The starting design is a 64-residue helical minibinder that lays its third helix against a DUF4268 domain-containing protein from Moraxella.

Target: MKLVTLYIPKEKTESFHQWLCDKRNVNGEIKNLTNNPNDFLYIESFSNWIDELDKEDIYEIKSLVGDFSSFTIHWRNNHNLFMFLSEINEIYSFVIDNDNWQKKINTELMKLNFEEFDKWILGKSE

Starting design: MMSYKELAEIVDEGAKNLSQARELYRIAAEQFAQVDEGDRRARRSYSNLLMKLDFSIMILKEQQ

Computed backbone of the complex, before any changes:
């Protein structure tokens, strides 16, 4: 299973929680955003104890979105992730931190086509 | 001894059952404990690996 971290501006966090509830019919901290348990897309609203950021990462993220809240996303299907991030890009500013030491703000990330996105989200591109 | 790369590959494919997920977690946690506190990349790699395993354990428990 794969993991990315999503950073949302702090002042938008309550709105984002409400959007998830309304648009995706989900409640609580850990939600499957698909109707398919075998092809899941889970989002968790708080980092667990093992998702610690150092000062350099905090400064980088703050420079992009200001004060922020963190979410973790676990997924199996890269297309489902791409569609979800495209959807929230219409409403929210955010940063994605891939599992390969790279961060992209939503306006740069969502300029990628799916093939470019697929490589980047798996840590296979620059 | 299992390398980080070997652990990461298995975890990314997905643990097959709860017993395997728990064993991989134990191995990863032991290795994380040996990571130098100043080694930013290694600490973050193991933190992410442990998060994936913690989530896998939760999912596999719910499927029992």
């Amino acid at each position: 299973m794969k993991l990315v971290t999503l950073y949302i501006p702090k002042e938008k966090t309550e709105s984002f929680h409400q959007w998830l509830c309304d648009k995706r019919n989900v409640n609580g901290e850990i939600k499957n955003l698909t109707n398919n348990p075998n092809d899941f897309l889970y989002i968790e609203s708080f980092s667990n104890w093992i998702d610690e950021l150092d000062k350099e990462d905090i400064y980088e993220i703050k420079s992009l979105v200001g004060d922020f809240s963190s979410f973790t996303i676990h997924w199996r299907n890269n297309h489902n992730l791409f569609m979800f991030l495209s959807e929230i890009n219409e409403i929210y500013s955010f940063v994605i931190d891939n599992d390969n030491w790279q961060k992209k703000i939503n306006t740069e990330l969502m300029k990628l086509n799916f093939e470019e996105f697929d490589k980047w989200i798996l840590g296979k591109s620059e | 001894m299992m390398s980080y790369k070997e652990l990461a590959e298995i975890v990314d494919e997905g643990a097959k059952n709860l017993s395997q997920a728990r064993e991989l977690y134990r191995i990863a946690a032991e290795q994380f404990a040996q990571v130098d506190e100043g080694d930013r990349r290694a600490r973050r790699s193991y933190s992410n690996l442990l998060m994936k395993l913690d989530f896998s354990i939760m999912i596999l428990k719910e499927q029992q």

At one end of that helix, binder arginines pair with target Asp54, Asp57 and Asp97. The middle covers target Leu3, and the hydrophobic far end meets target Phe40 and Tyr42. On the first helix, Val11 and Asp12 form backbone hydrogen bonds with target Met1. Every structure and outcome here is computed, and nothing is measured. All mutations are in the binder.

## Design 1

Valine goes in place of Phe55, which rests on target Met1, Phe40, Tyr42 and His74, and arginine in place of Lys61, which has no lasting target contact. The design outperforms the start in silico and becomes the running best. Val55 keeps all those neighbours except Phe40, and binder Ser47 gains a hydrogen bond to target Glu52. The smaller side chain may let the helix settle differently.

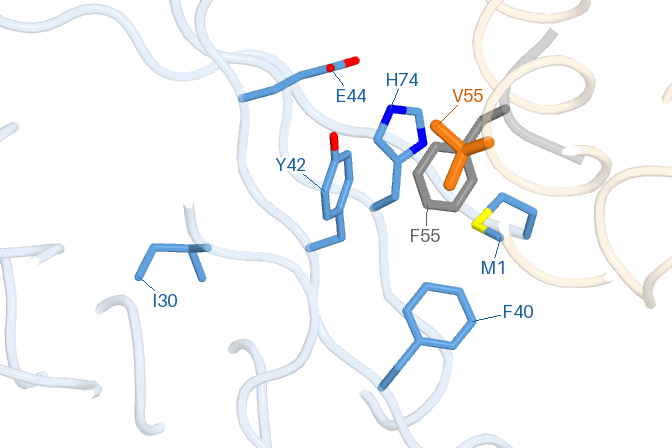
Valine in place of Phe55 near target Tyr42 and His74, with the old side chain gray, the new orange and target residues blue. Throughout, dashed lines are the polar contacts of just the one model drawn; the text goes by what most predictions agree on, which may be fewer bonds.

## Design 2

Glycine goes in place of Lys52, which lies along target Met1 to Leu3 and forms a salt bridge with Asp99, and alanine in place of Ser56, which grazes target Met1. Predicted binding diminishes sharply. The binder cannot be placed reliably, perhaps because glycine removes the charge pair and loosens the helix.

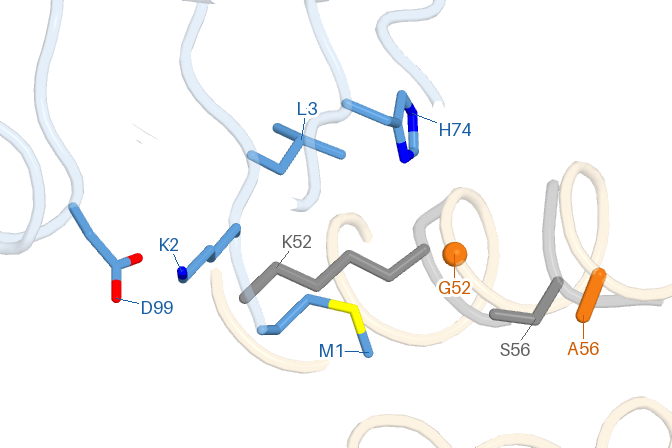
Glycine in place of Lys52 and alanine in place of Ser56, near target Met1 and Asp99.

## Design 3

This design has histidine in place of Ser47, hydrogen-bonded to target Glu52, and alanine in place of Met51, which contacts target Leu3, Phe46 and Thr72. Predicted binding is essentially unchanged, so neither is kept. His47 meets target Trp49 and Glu52, possibly offsetting the packing that the short Ala51 gives up.

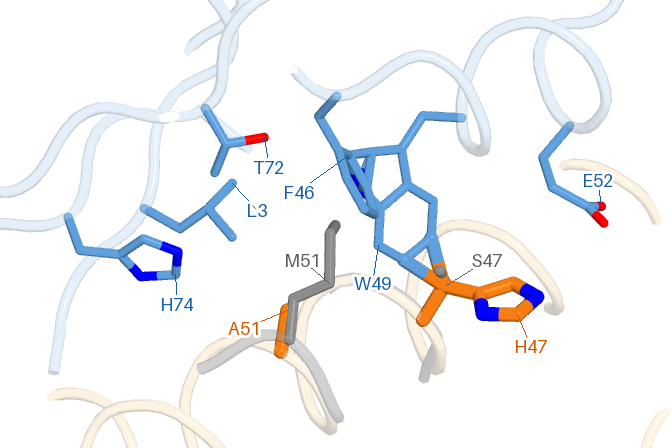
Histidine in place of Ser47 and alanine in place of Met51, near target Leu3, Trp49 and Glu52.

## Design 4

Methionine goes in place of Arg43, which has no consistent target partner, and alanine in place of Gln63, which brushes target Pro37 and Asn38. The pair greatly underperforms the running best in silico. No dependable binding mode emerges, and the sparse old contacts do not explain why.

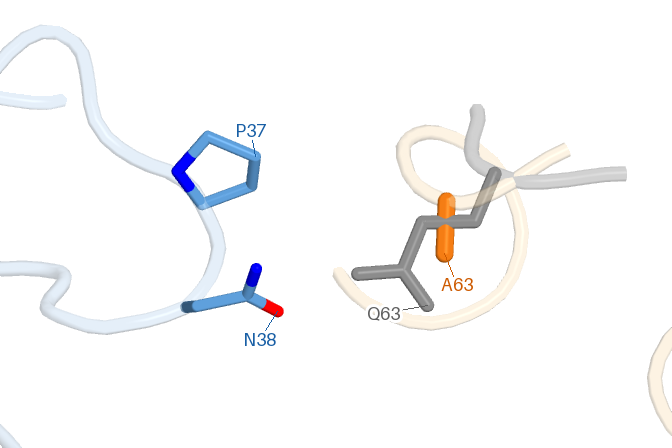
Alanine in place of Gln63, near target Pro37 and Asn38.

## Design 5

Phenylalanine goes in place of Arg44, which makes polar contacts with target Tyr7 and Asp97, and histidine again in place of Ser47, the partner of target Glu52. Together they are predicted to boost binding, and both carry forward. Phe44 nestles among target Trp49, Glu52, Leu53 and Trp101, while His47 meets target Phe46 and Trp49. This aromatic patch probably suits rings, though neither mutation is tested alone.

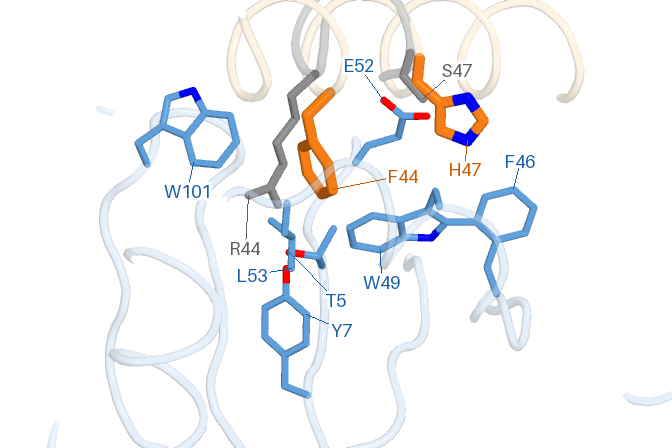
Phenylalanine in place of Arg44 and histidine in place of Ser47, near target Phe46, Trp49 and Trp101.

## Design 6

Asparagine goes in place of Arg40, which hydrogen-bonds to the target Asp51 backbone and lies along Glu52 to Asp54, and tyrosine in place of Gln63, which skims target Asn38. In silico, the design underperforms by a wide margin. Its position on the target is uncertain, and either mutation could be responsible.

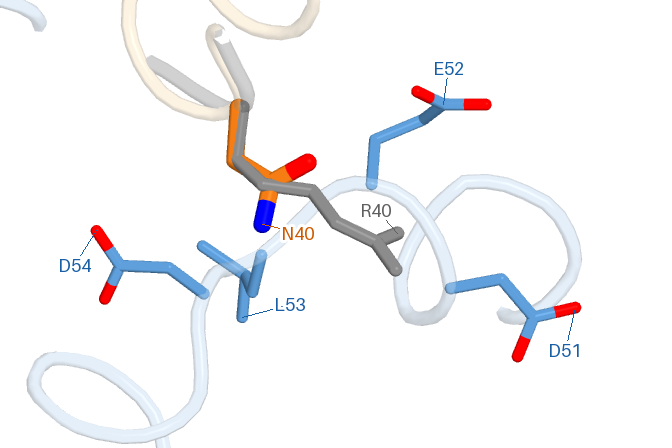
Asparagine in place of Arg40, laid onto the earlier design's pose beside target Asp51 to Asp54.

## Design 7

Here tyrosine goes in place of Ser45, lightly touching target Trp101, and tryptophan in place of Asn48, which contacts target Leu3 and hydrogen-bonds to Asp99. The mutations are predicted to diminish binding severely. No convincing complex results, suggesting that two bulky rings crowd the middle of the interface.

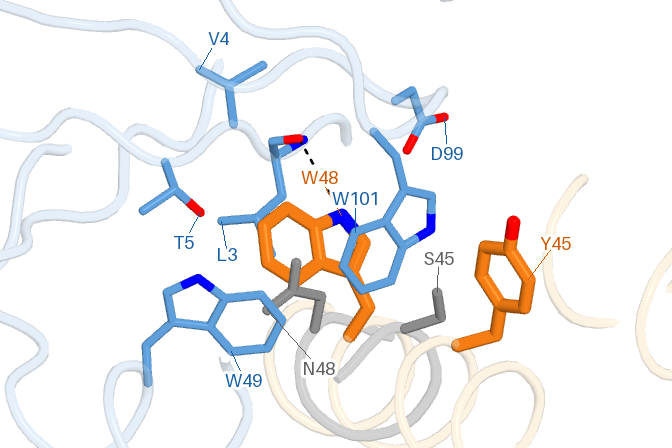
Tyrosine in place of Ser45 and tryptophan in place of Asn48, near target Leu3, Asp99 and Trp101.

## Design 8

Phenylalanine goes in place of Arg41, which pairs with target Asp57 and rests on Trp101 near the like-charged Lys103, and histidine in place of Arg43, now paired with target Glu52. This design heavily underperforms in silico. Its placement is unresolved, plausibly because two salt bridges to an acidic surface disappear together.

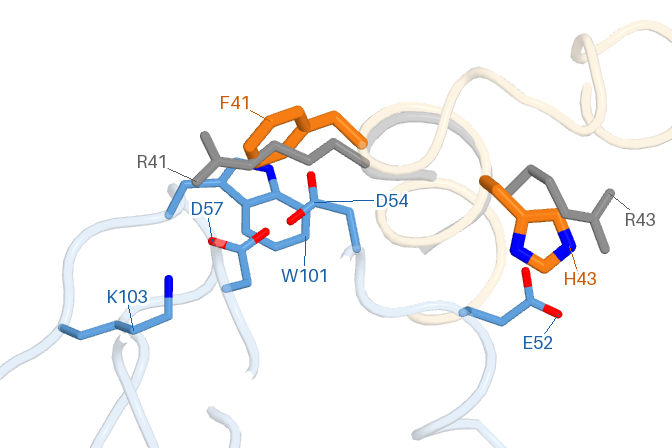
Phenylalanine in place of Arg41 and histidine in place of Arg43, laid onto the earlier design's pose near target Glu52 and Asp57.

## Design 9

Asparagine goes in place of Phe44, seated between target Trp49 and Trp101, and arginine in place of Lys52, the partner of target Asp99. Predicted binding diminishes. Arg52 preserves the salt bridge, whereas Asn44 retains only target Trp101, so lost aromatic packing is the likelier cause.

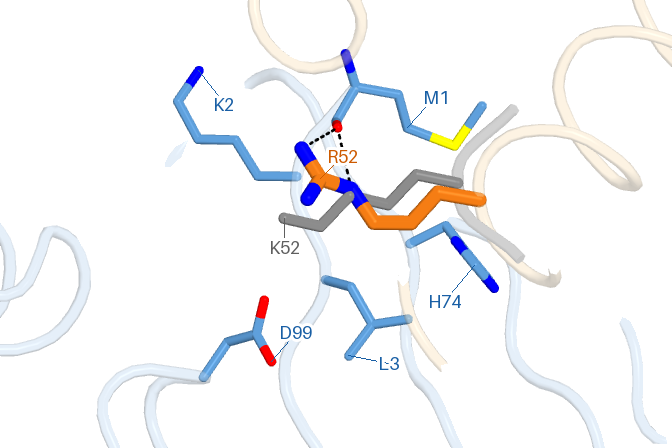
Arginine in place of Lys52, near target Met1, Leu3 and Asp99.

## Design 10

The mutations are lysine in place of Arg40, which follows the target from Asp51 to Asp54, and arginine in place of Met51, on target Leu3, Phe46 and Thr72. The design outperforms the running best in silico and replaces it. Lys40 keeps the backbone hydrogen bond. Arg51 still contacts target Leu3 and Phe46 and adds a salt bridge to Glu52, which binder Arg43 releases. Combining a long chain with a positive tip may help here.

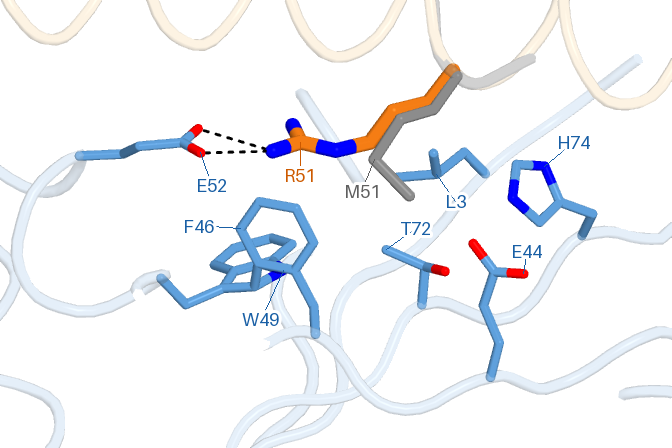
Arginine in place of Met51, near target Leu3, Phe46 and Glu52.

## Design 11

Tyrosine goes in place of His47, now hydrogen-bonded to target Glu52, and methionine in place of Val55, against target Met1, Tyr42 and His74. The design is about level in silico, and the running best stands. Met55 keeps the same neighbours. Tyr47 leans on target Phe46 and Trp49, perhaps compensating for lost polar contacts with Glu52.

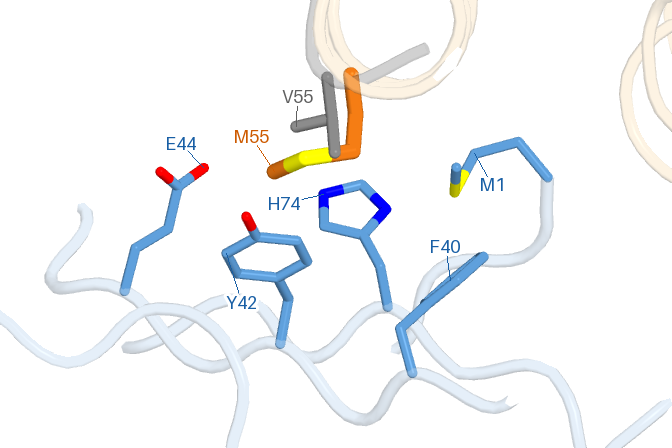
Methionine in place of Val55, near target Met1, Tyr42 and His74.

## Design 12

Arginine returns in place of Lys40, beside target Asp51 and Asp54, with methionine in place of Lys52, which pairs with target Asp99. The result underperforms in silico. Arg40 holds similar contacts, and Met52 covers target Met1 and Leu3 without the salt bridge, suggesting that packing alone is insufficient there.

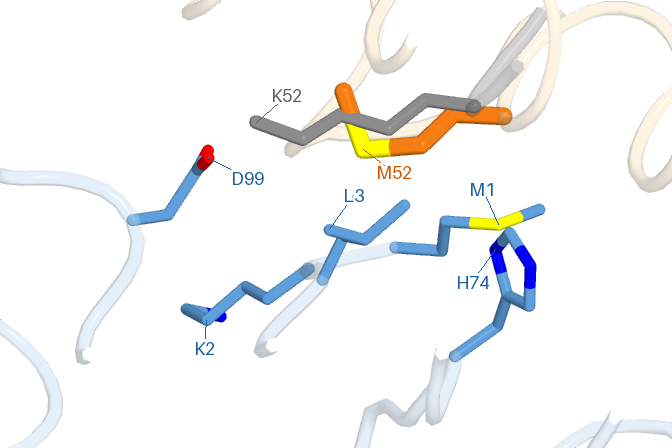
Methionine in place of Lys52, near target Met1, Leu3 and Asp99.

## Design 13

Asparagine goes in place of Lys40, which contacts target Asp51 and Asp54, and valine in place of Arg41, which engages target Asp57 and Trp101. Binding is predicted to diminish steeply. The binder has no clear seat, possibly because valine cannot form the salt bridge and is less suited to a helix.

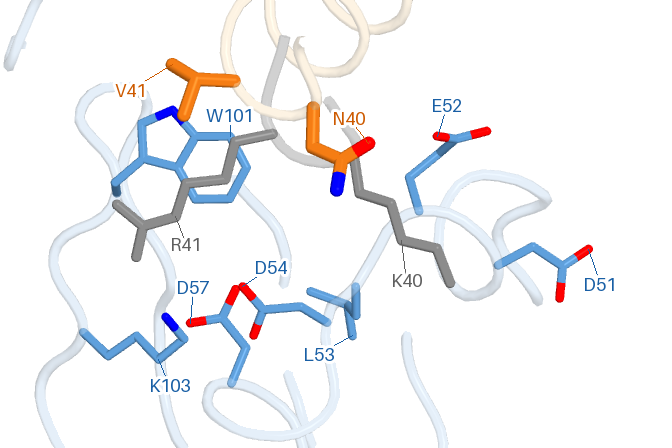
Asparagine in place of Lys40 and valine in place of Arg41, near target Asp54, Asp57 and Trp101.

## Design 14

Asparagine goes in place of Asp12, which touches target Met1 and Lys2, and glycine in place of Lys40, against target Asp51 and Asp54. The pair is predicted to boost binding, giving a new running best. Asn12 keeps the backbone bond, and Gly40 hardly reaches the target. Binder Arg43 regains target Glu52 and binder Phe44 adds target Ile50, so a small repositioning may explain the gain.

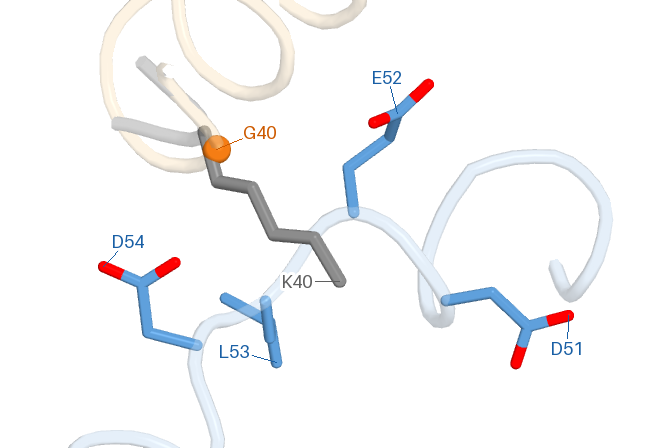
Glycine in place of Lys40, beside target Asp51 to Asp54.

## Design 15

Tyrosine goes in place of Arg43, salt-bridged to target Glu52, and phenylalanine in place of His47, hydrogen-bonded to the same glutamate. In silico, this underperforms the running best. Both new rings reach target Trp49, but apparently that does not repay the loss of both polar contacts.

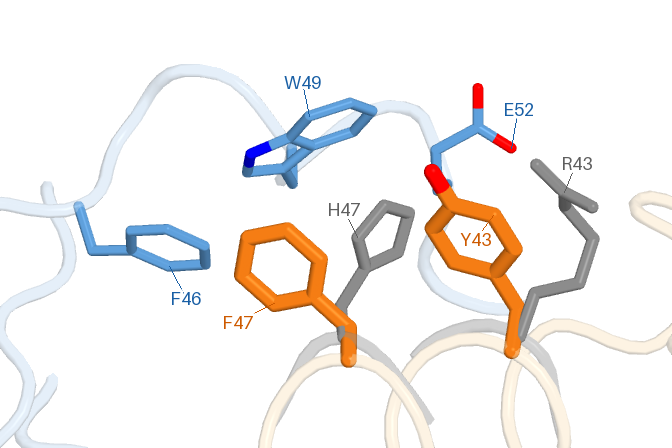
Tyrosine in place of Arg43 and phenylalanine in place of His47, near target Phe46, Trp49 and Glu52.

## Design 16

Histidine goes in place of Arg51, which now pairs with target Glu44 and rests on Trp49, and serine in place of Val55, against target Met1, Tyr42 and His74. Predicted binding is greatly diminished. Both new residues hydrogen-bond to target His74, and His51 also to target Glu44. These bonds may be poor substitutes for a salt bridge and hydrophobic contact with target Tyr42.

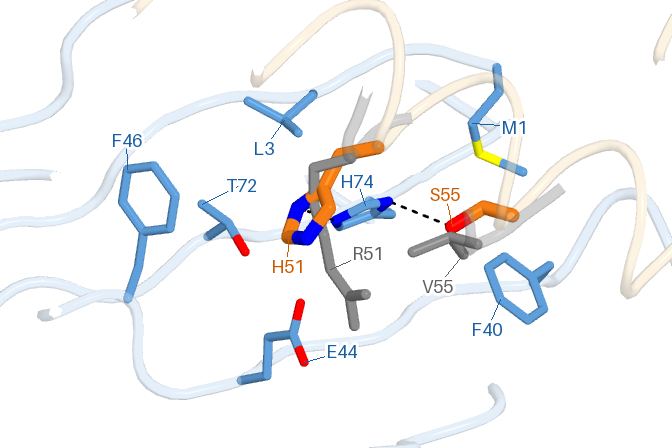
Histidine in place of Arg51 and serine in place of Val55, near target Glu44 and His74.

## The final design

Design 14 is the overall best and far outperforms the start in silico, with a confidently predicted interface. It carries Asn12, Gly40, Phe44, His47, Arg51, Val55 and Arg61.

Final sequence: MMSYKELAEIVNEGAKNLSQARELYRIAAEQFAQVDEGDGRARFSYHNLLRKLDVSIMILREQQ

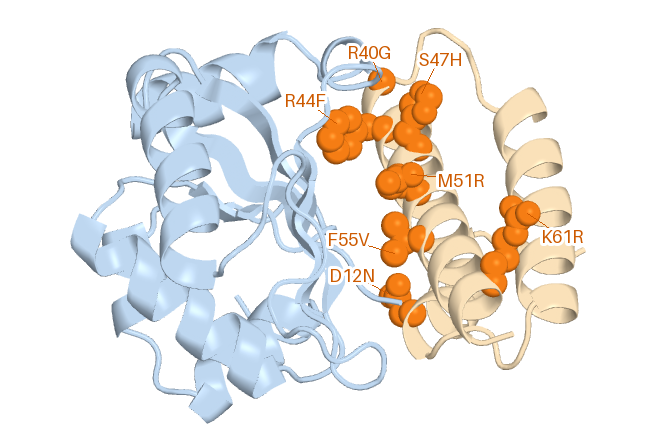
The whole final complex, with the target pale blue, the binder pale orange and side chains that differ from the start as orange spheres.

Because mutations come in pairs, preferences at single positions are inferences. The predictions favor an interface carried by the binder's third helix, with an aromatic ring at 44 between target Trp49 and Trp101, and a modest hydrophobic residue at 55 against target Tyr42. They favor positive side chains at binder positions 41, 43, 51 and 52, facing target Asp57, Glu52, Glu44 and Asp99 respectively. Binder His47 and Asn48 combine packing with hydrogen bonds, while position 40 can do without a side chain.

The predictions argue against neutralizing binder positions 41, 43 or 52, putting bulky rings at 45 and 48 together, or placing small polar residues at 44 or 55. Asparagine at 40 also merits caution, since both designs containing it greatly underperform in silico.